Designing a minibinder for a bacterial HPt domain

The target is a bacterial protein containing an HPt (histidine phosphotransfer) domain. Its binding site is mostly helical, mixing hydrophobic side chains and glycines with acidic and other polar residues.

Target sequence: MTGEKILVKVDPDLEELIPGFLENRGKDLTKLRAAMDRNDLPAIQSIGHSLKGVGGGYGFMRLSEIGAELEEAAKAGNAAPLPALINALADYLSRVVVEYG

Starting binder, 63 residues: SLEQEKEDRKKIRRVMRVIRRVAKKKGKLSKRSEELIEEIKKVKPDQTAQNLIDELFVELDDV

In silico complex, binder last:
Amino acid sequence: MTGEKILVKVDPDLEELIPGFLENRGKDLTKLRAAMDRNDLPAIQSIGHSLKGVGGGYGFMRLSEIGAELEEAAKAGNAAPLPALINALADYLSRVVVEYG
Amino acid sequence: SLEQEKEDRKKIRRVMRVIRRVAKKKGKLSKRSEELIEEIKKVKPDQTAQNLIDELFVELDDV
Repeated sequence: MTGEKILVKVDPDLEELIPGFLENRGKDLTKLRAAMDRNDLPAIQSIGHSLKGVGGGYGFMRLSEIGAELEEAAKAGNAAPLPALINALADYLSRVVVEYG
Repeated sequence: SLEQEKEDRKKIRRVMRVIRRVAKKKGKLSKRSEELIEEIKKVKPDQTAQNLIDELFVELDDV
């Protein structure tokens, strides 16, 4: 646990959506863990694709990167990096601090 | 209530402003993106709206 915060600058017009956006990312993490437990690579690929898109759209660039890596690994049938990527997602979400402006 | 509905409409209008700005940067919108934008206008700013907005952002990123 690094304790360092990760600052994300978000468009102020999106402020009302951030609580729901972050809540959905928590649900994504839960779904990823469940999919990993059952080795459901298609589910991981789909969630990764979603994380890539929503991350990019809201300006959460590290989230988008993690999503792309999840998607790519799952697409290739390569489960080896997935536990570390899921842990990285959890760590990122625990450290993110949103700033508007 | 009438007060809640007024607040809901204000929230959706603010969301739509940002959505239009993001979409403008992409240029041409897919048919699915246009359908999602119209659907978001019609819903309350709740979990349903948030899921549609997620789907829209994914769709916009795909192009």

The binder meets the site with two helices. Helix 1 lies along the target's stretch from Asp11 to Leu17, while helix 3 spans target residues from Leu17 to Arg25 and from His49 to Tyr58. All structures and binding outcomes here are computational estimates, and none has been measured. Each variant is made from, and compared with, the reference, meaning the best design so far. Swaps always name binder residues.

1. Problem: What does Val18→Arg, in helix 1, do to the starting design? Solution: The variant ranks about the same, so the reference stands. Valine rests against target Asp13 and Leu14. Arginine keeps Leu14, trades Asp13 for Asp11 and hydrogen-bonds to the backbone of target Gly57. Binder Lys11 and Arg14 also gain contacts, but helix 3 loses some with target Asn24 and Val54, so gains and losses may cancel.

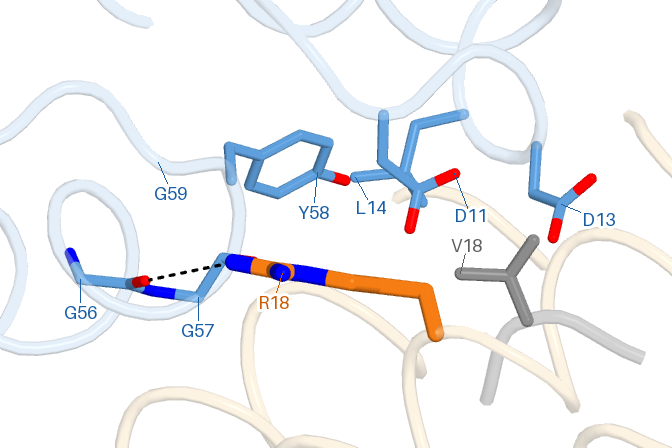
Val18→Arg near target Asp11, Leu14 and Gly57, with the old side chain gray, the new one orange and target residues blue. These views use one predicted model apiece and draw its polar contacts as dashes; the description keeps to bonds found in a majority of the models.

2. Problem: How do Val15→Trp and Arg21→Phe in helix 1 fare together with Gln50→Asn and Asp54→Val in helix 3? Solution: This is a far poorer predicted binder and is dropped. In the reference, the first three positions meet target Leu17, Asp11 and Gly20 respectively, while binder Asp54 hydrogen-bonds to target Asn24 and forms a salt bridge with target Arg25. The variant cannot be placed reliably on the target. Removing charge pairs and adding bulk are plausible causes, but no single swap can be blamed.

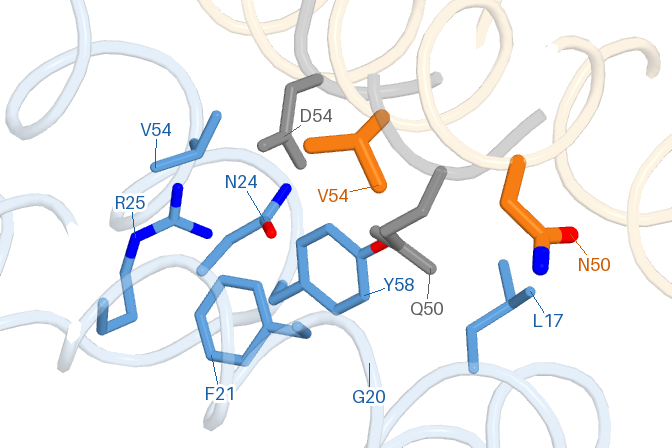
Asp54→Val and Gln50→Asn laid onto the reference pose, near target Gly20, Asn24 and Arg25.

3. Problem: Phe57→Tyr adds a hydroxyl to a ring in helix 3. What follows? Solution: The variant ranks worse, and phenylalanine stays. Both rings lie against target Val54, Gly57 and Tyr58, so the contacts alone do not explain the drop. A hydroxyl may be costly on this largely nonpolar patch, where it could lose water without finding a new partner.

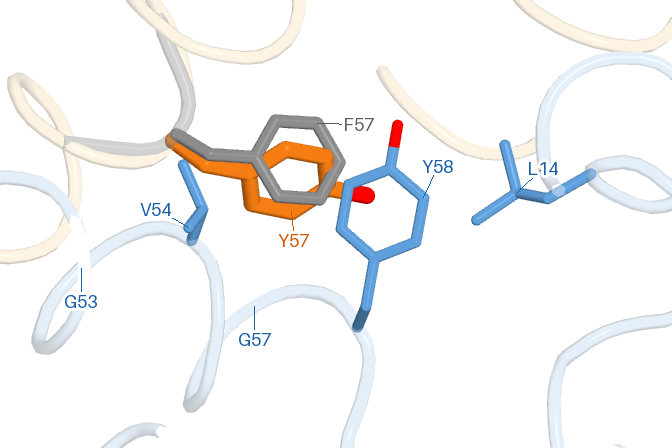
Phe57→Tyr beside target Val54, Gly57 and Tyr58.

4. Problem: What comes of combining Arg14→Pro in helix 1 with Asp54→Asn, Phe57→Leu and Val58→Phe in helix 3? Solution: The result is far inferior by the score, and nothing is kept. No dependable bound arrangement emerges, so the swaps can be judged only from the old contacts. Proline could distort helix 1 and cannot form the salt bridge to target Glu16. Asparagine lacks the charge that pairs with target Arg25, and the added ring could crowd target Ser50. These effects cannot be separated from each other or from that of the leucine.

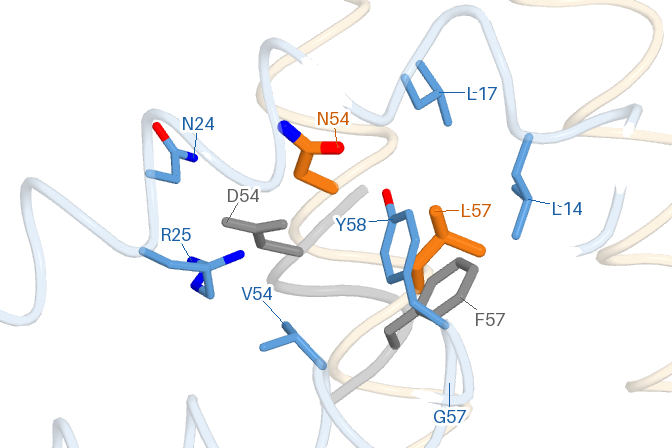
Asp54→Asn and Phe57→Leu laid onto the reference pose, near target Asn24, Arg25, Val54 and Tyr58.

5. Problem: How does Phe57→Val compare with the reference? Solution: It is predicted to bind much more weakly and is set aside. Valine still touches target Val54 and Gly57 but no longer reaches target Tyr58. A new hydrogen bond from binder Asp54 to that tyrosine apparently does not compensate. A short, branched side chain probably leaves this patch underfilled.

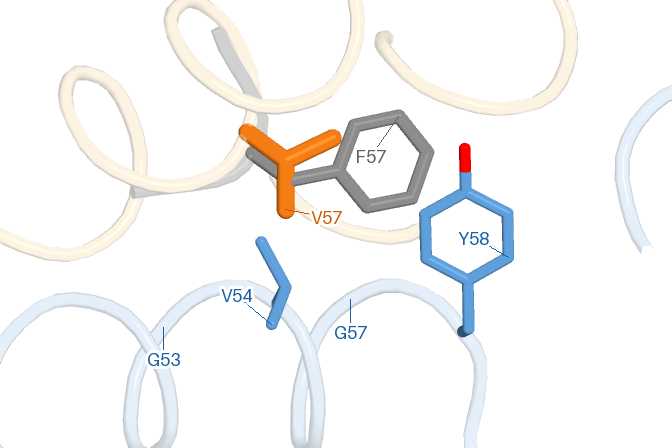
Phe57→Val with target Gly53, Val54, Gly57 and Tyr58.

6. Problem: Asn51→Asp puts a negative charge on helix 3. How does it rank? Solution: It comes out about level, leaving the reference unchanged. Asparagine hydrogen-bonds to target Asn24, whereas aspartate only grazes it. Meanwhile, binder Arg14 gains contacts with target Pro12 and Asp13, and binder Phe57 loses target Val54. The lost hydrogen bond seems either minor or offset.

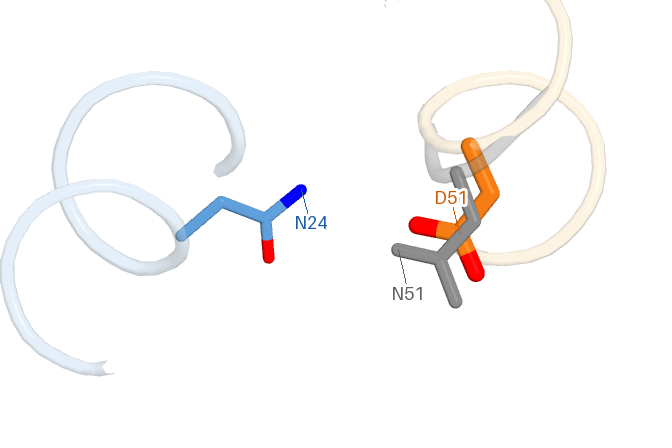
Asn51→Asp next to target Asn24.

7. Problem: What is the effect of Phe57→Gln? Solution: The variant ranks far worse and is discarded. Glutamine reaches the same target residues as the ring, Val54, Gly57 and Tyr58, so reach alone is not enough. As with tyrosine, the likely cost is a polar group on a surface better suited to hydrocarbon.

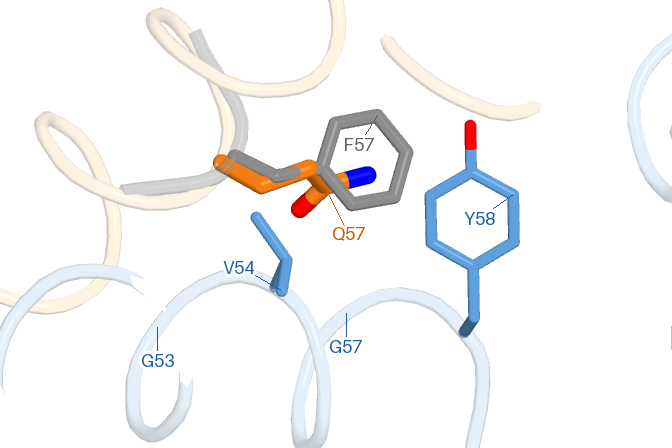
Phe57→Gln facing target Val54, Gly57 and Tyr58.

8. Problem: Where does Val18→Phe, in helix 1, leave the design? Solution: It is a better predicted binder and becomes the reference. The ring keeps valine's contact with target Leu14 and lies against target Asp11 instead of Asp13. Binder Arg14 gains bonds to target Pro12 and Asp13, and binder Asp61 pairs with target Lys52, though binder Phe57 loses target Val54. The broad nonpolar ring may cover the target's leucine more fully than valine or arginine does.

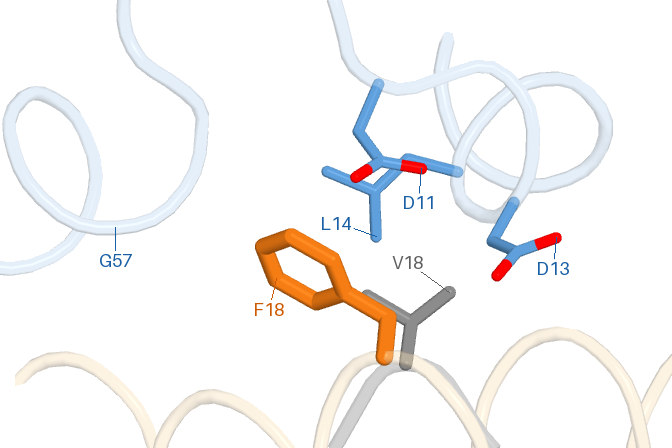
Val18→Phe among target Asp11, Asp13, Leu14 and Gly57.

9. Problem: Ile53→Leu moves a side-chain branch in helix 3. What happens? Solution: Predicted binding is essentially unchanged, and the swap is not adopted here. Both isomers nestle against target Leu17, which suggests that either shape supplies the hydrophobic contact.

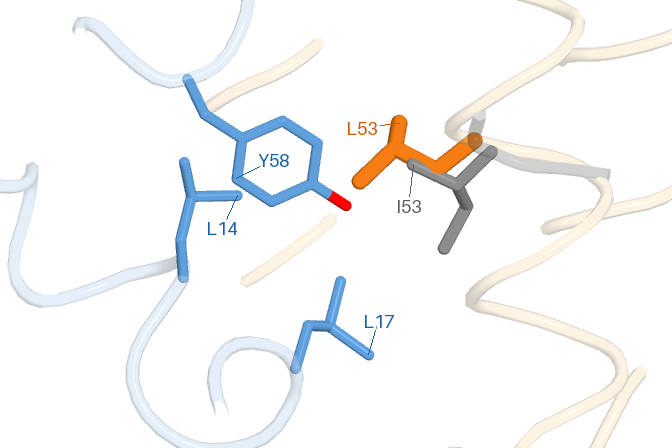
Ile53→Leu near target Leu14, Leu17 and Tyr58.

10. Problem: How does the design respond to Gln50→Val in helix 3? Solution: It is predicted to bind much more tightly, and this variant takes over as the reference. Glutamine touches target Gly20 and Phe21 and hydrogen-bonds to target Tyr58. Valine gives up that bond and sits against target Leu17 and Gly20, while binder Gln47 gains a hydrogen bond to the glycine's backbone. Since glycine has no side chain, a compact nonpolar partner may let the helices fit closely while covering the nearby leucine.

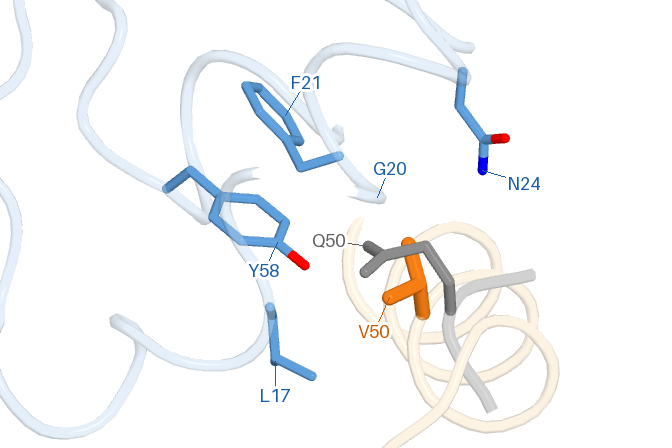
Gln50→Val beside target Leu17, Gly20, Phe21 and Tyr58.

11. Problem: What results from Arg14→Asn, Arg17→His and Phe18→Leu in helix 1, plus Val50→Ile in helix 3? Solution: The combination ranks far worse, so the reference holds. Both arginines' salt bridges to target Asp13 vanish, and binder Leu18 keeps target Leu14 but loses Asp11. Isoleucine retains valine's partners, yet binder Gln47 loses its bond to target Gly20. A looser helix 1 and extra bulk at binder position 50 could both contribute, but the variant does not distinguish them.

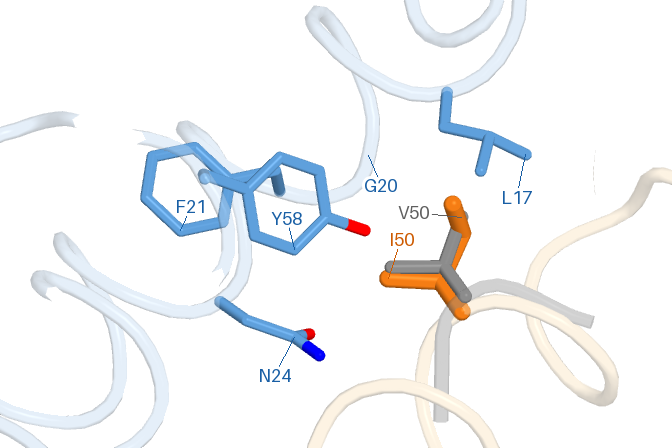
Val50→Ile with target Leu17, Gly20 and Phe21.

12. Problem: What results from Lys42→Asn in helix 2, Ile53→Leu and Phe57→Leu in helix 3, and Val63→Gln at the chain's end? Solution: The variant is superior by the score, and all four swaps enter the reference. Binder positions 42 and 63 make no lasting contact with the target before or after. Binder Leu53 keeps target Tyr58 but leaves Leu17, while binder Leu57 adds target Val54 to the ring's contacts with Gly57 and Tyr58. Leucine may suit that patch because it is nonpolar and longer than valine. However, Phe57→Leu is never tested alone and also appears in variant 4, so the credit belongs to the set.

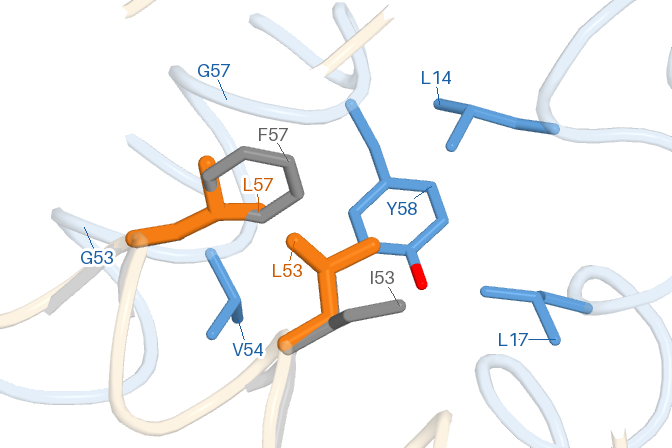
Phe57→Leu and Ile53→Leu near target Leu17, Val54, Gly57 and Tyr58.

13. Problem: Arg14→Met removes a charge from helix 1. How does it fare? Solution: The variant roughly ties with the reference, which keeps arginine. Methionine still leans on target Asp13, but loses the salt bridge to it and the hydrogen bond to the backbone of target Pro12. Those bonds may add little, perhaps because binder Arg17 and Arg21 also pair with that aspartate.

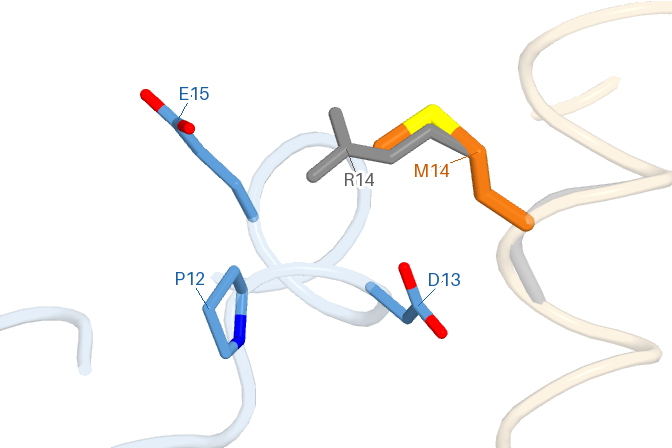
Arg14→Met beside target Pro12, Asp13 and Glu15.

14. Problem: What does Asp62→His do at the end of helix 3? Solution: The ranking hardly moves, and aspartate stays. A hydrogen bond to target His49 gives way to simple packing against the same residue. The two contacts may be of similar worth, or this position may matter little.

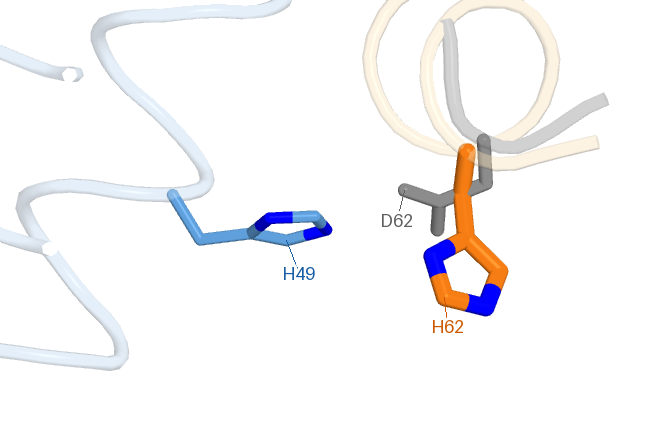
Asp62→His next to target His49.

15. Problem: Arg21→Glu reverses a charge in helix 1. What is the outcome? Solution: It is about equal by the score and is not carried forward. The salt bridges to target Asp11 and Asp13 disappear, glutamate finds no stable partner, and binder Arg17 stops packing against target Asp13. The contacts do not explain this tolerance, although salt bridges exposed to water often contribute little.

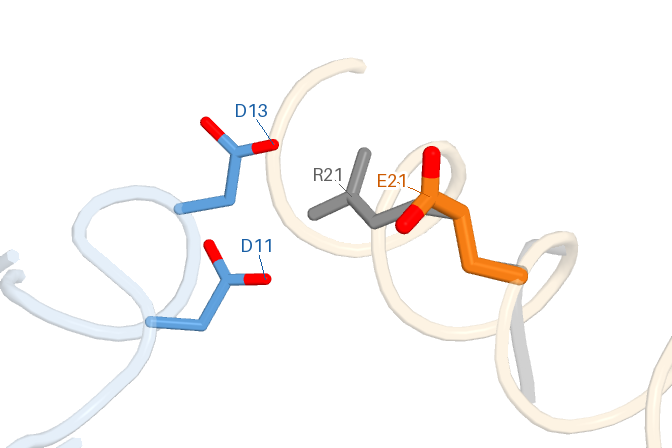
Arg21→Glu near target Asp11 and Asp13.

16. Problem: How does Arg14→Leu, in helix 1, compare? Solution: It is a comparable predicted binder, so arginine remains. Like methionine, leucine touches target Asp13 without arginine's polar bonds, and binder Arg17 also loses its packing there. Nonpolar contact appears sufficient at binder position 14.

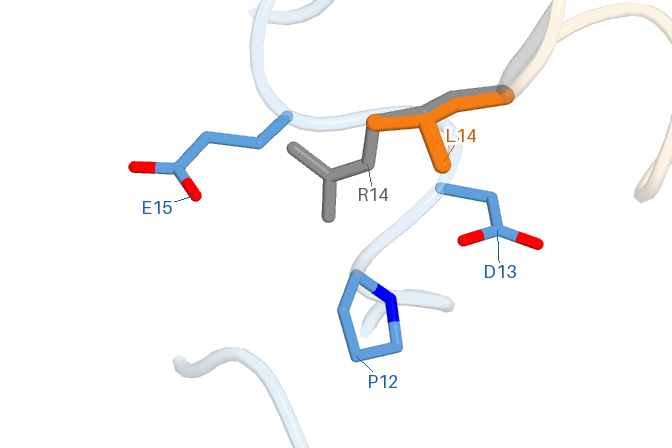
Arg14→Leu with target Pro12, Asp13 and Glu15.

The best design overall is variant 12, which carries Val18→Phe, Lys42→Asn, Gln50→Val, Ile53→Leu, Phe57→Leu and Val63→Gln. It ranks far better than the start, and its interface is predicted with confidence.

Final sequence: SLEQEKEDRKKIRRVMRFIRRVAKKKGKLSKRSEELIEEIKNVKPDQTAVNLLDELLVELDDQ

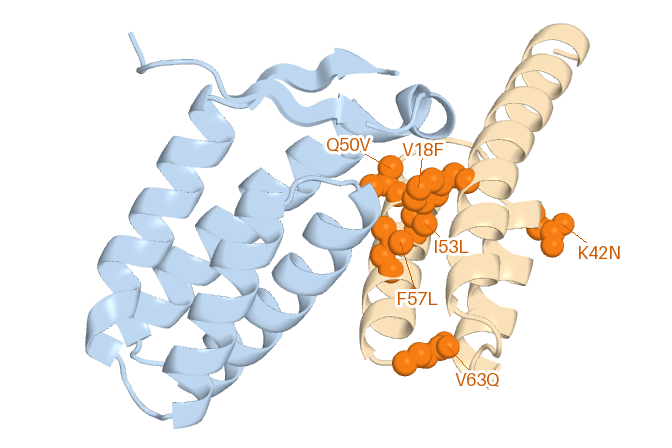
The final complex, with the target pale blue, the binder pale orange and side chains that differ from the start as orange spheres.

For this target, the predictions favor well-fitted nonpolar side chains at three binder positions. Position 50 does best with a compact valine against target Leu17 and Gly20, and position 18 with phenylalanine over target Leu14. Position 57 suits leucine or phenylalanine on the patch formed by target Val54, Gly57 and Tyr58. Nearby, binder position 53 accepts either leucine or isoleucine.

Polar contacts surround this core. Binder Asp54 bonds to target Asn24 and Arg25 and is prudent to keep, although it is replaced only alongside other swaps. Binder positions 14, 21, 51 and 62 tolerate the single swaps tried, so their individual bonds appear less important. The predictions argue against a polar or short side chain at binder position 57. Less certainly, since the evidence comes from combined swaps, they also discourage placing proline in helix 1 or removing several of its salt bridges at once.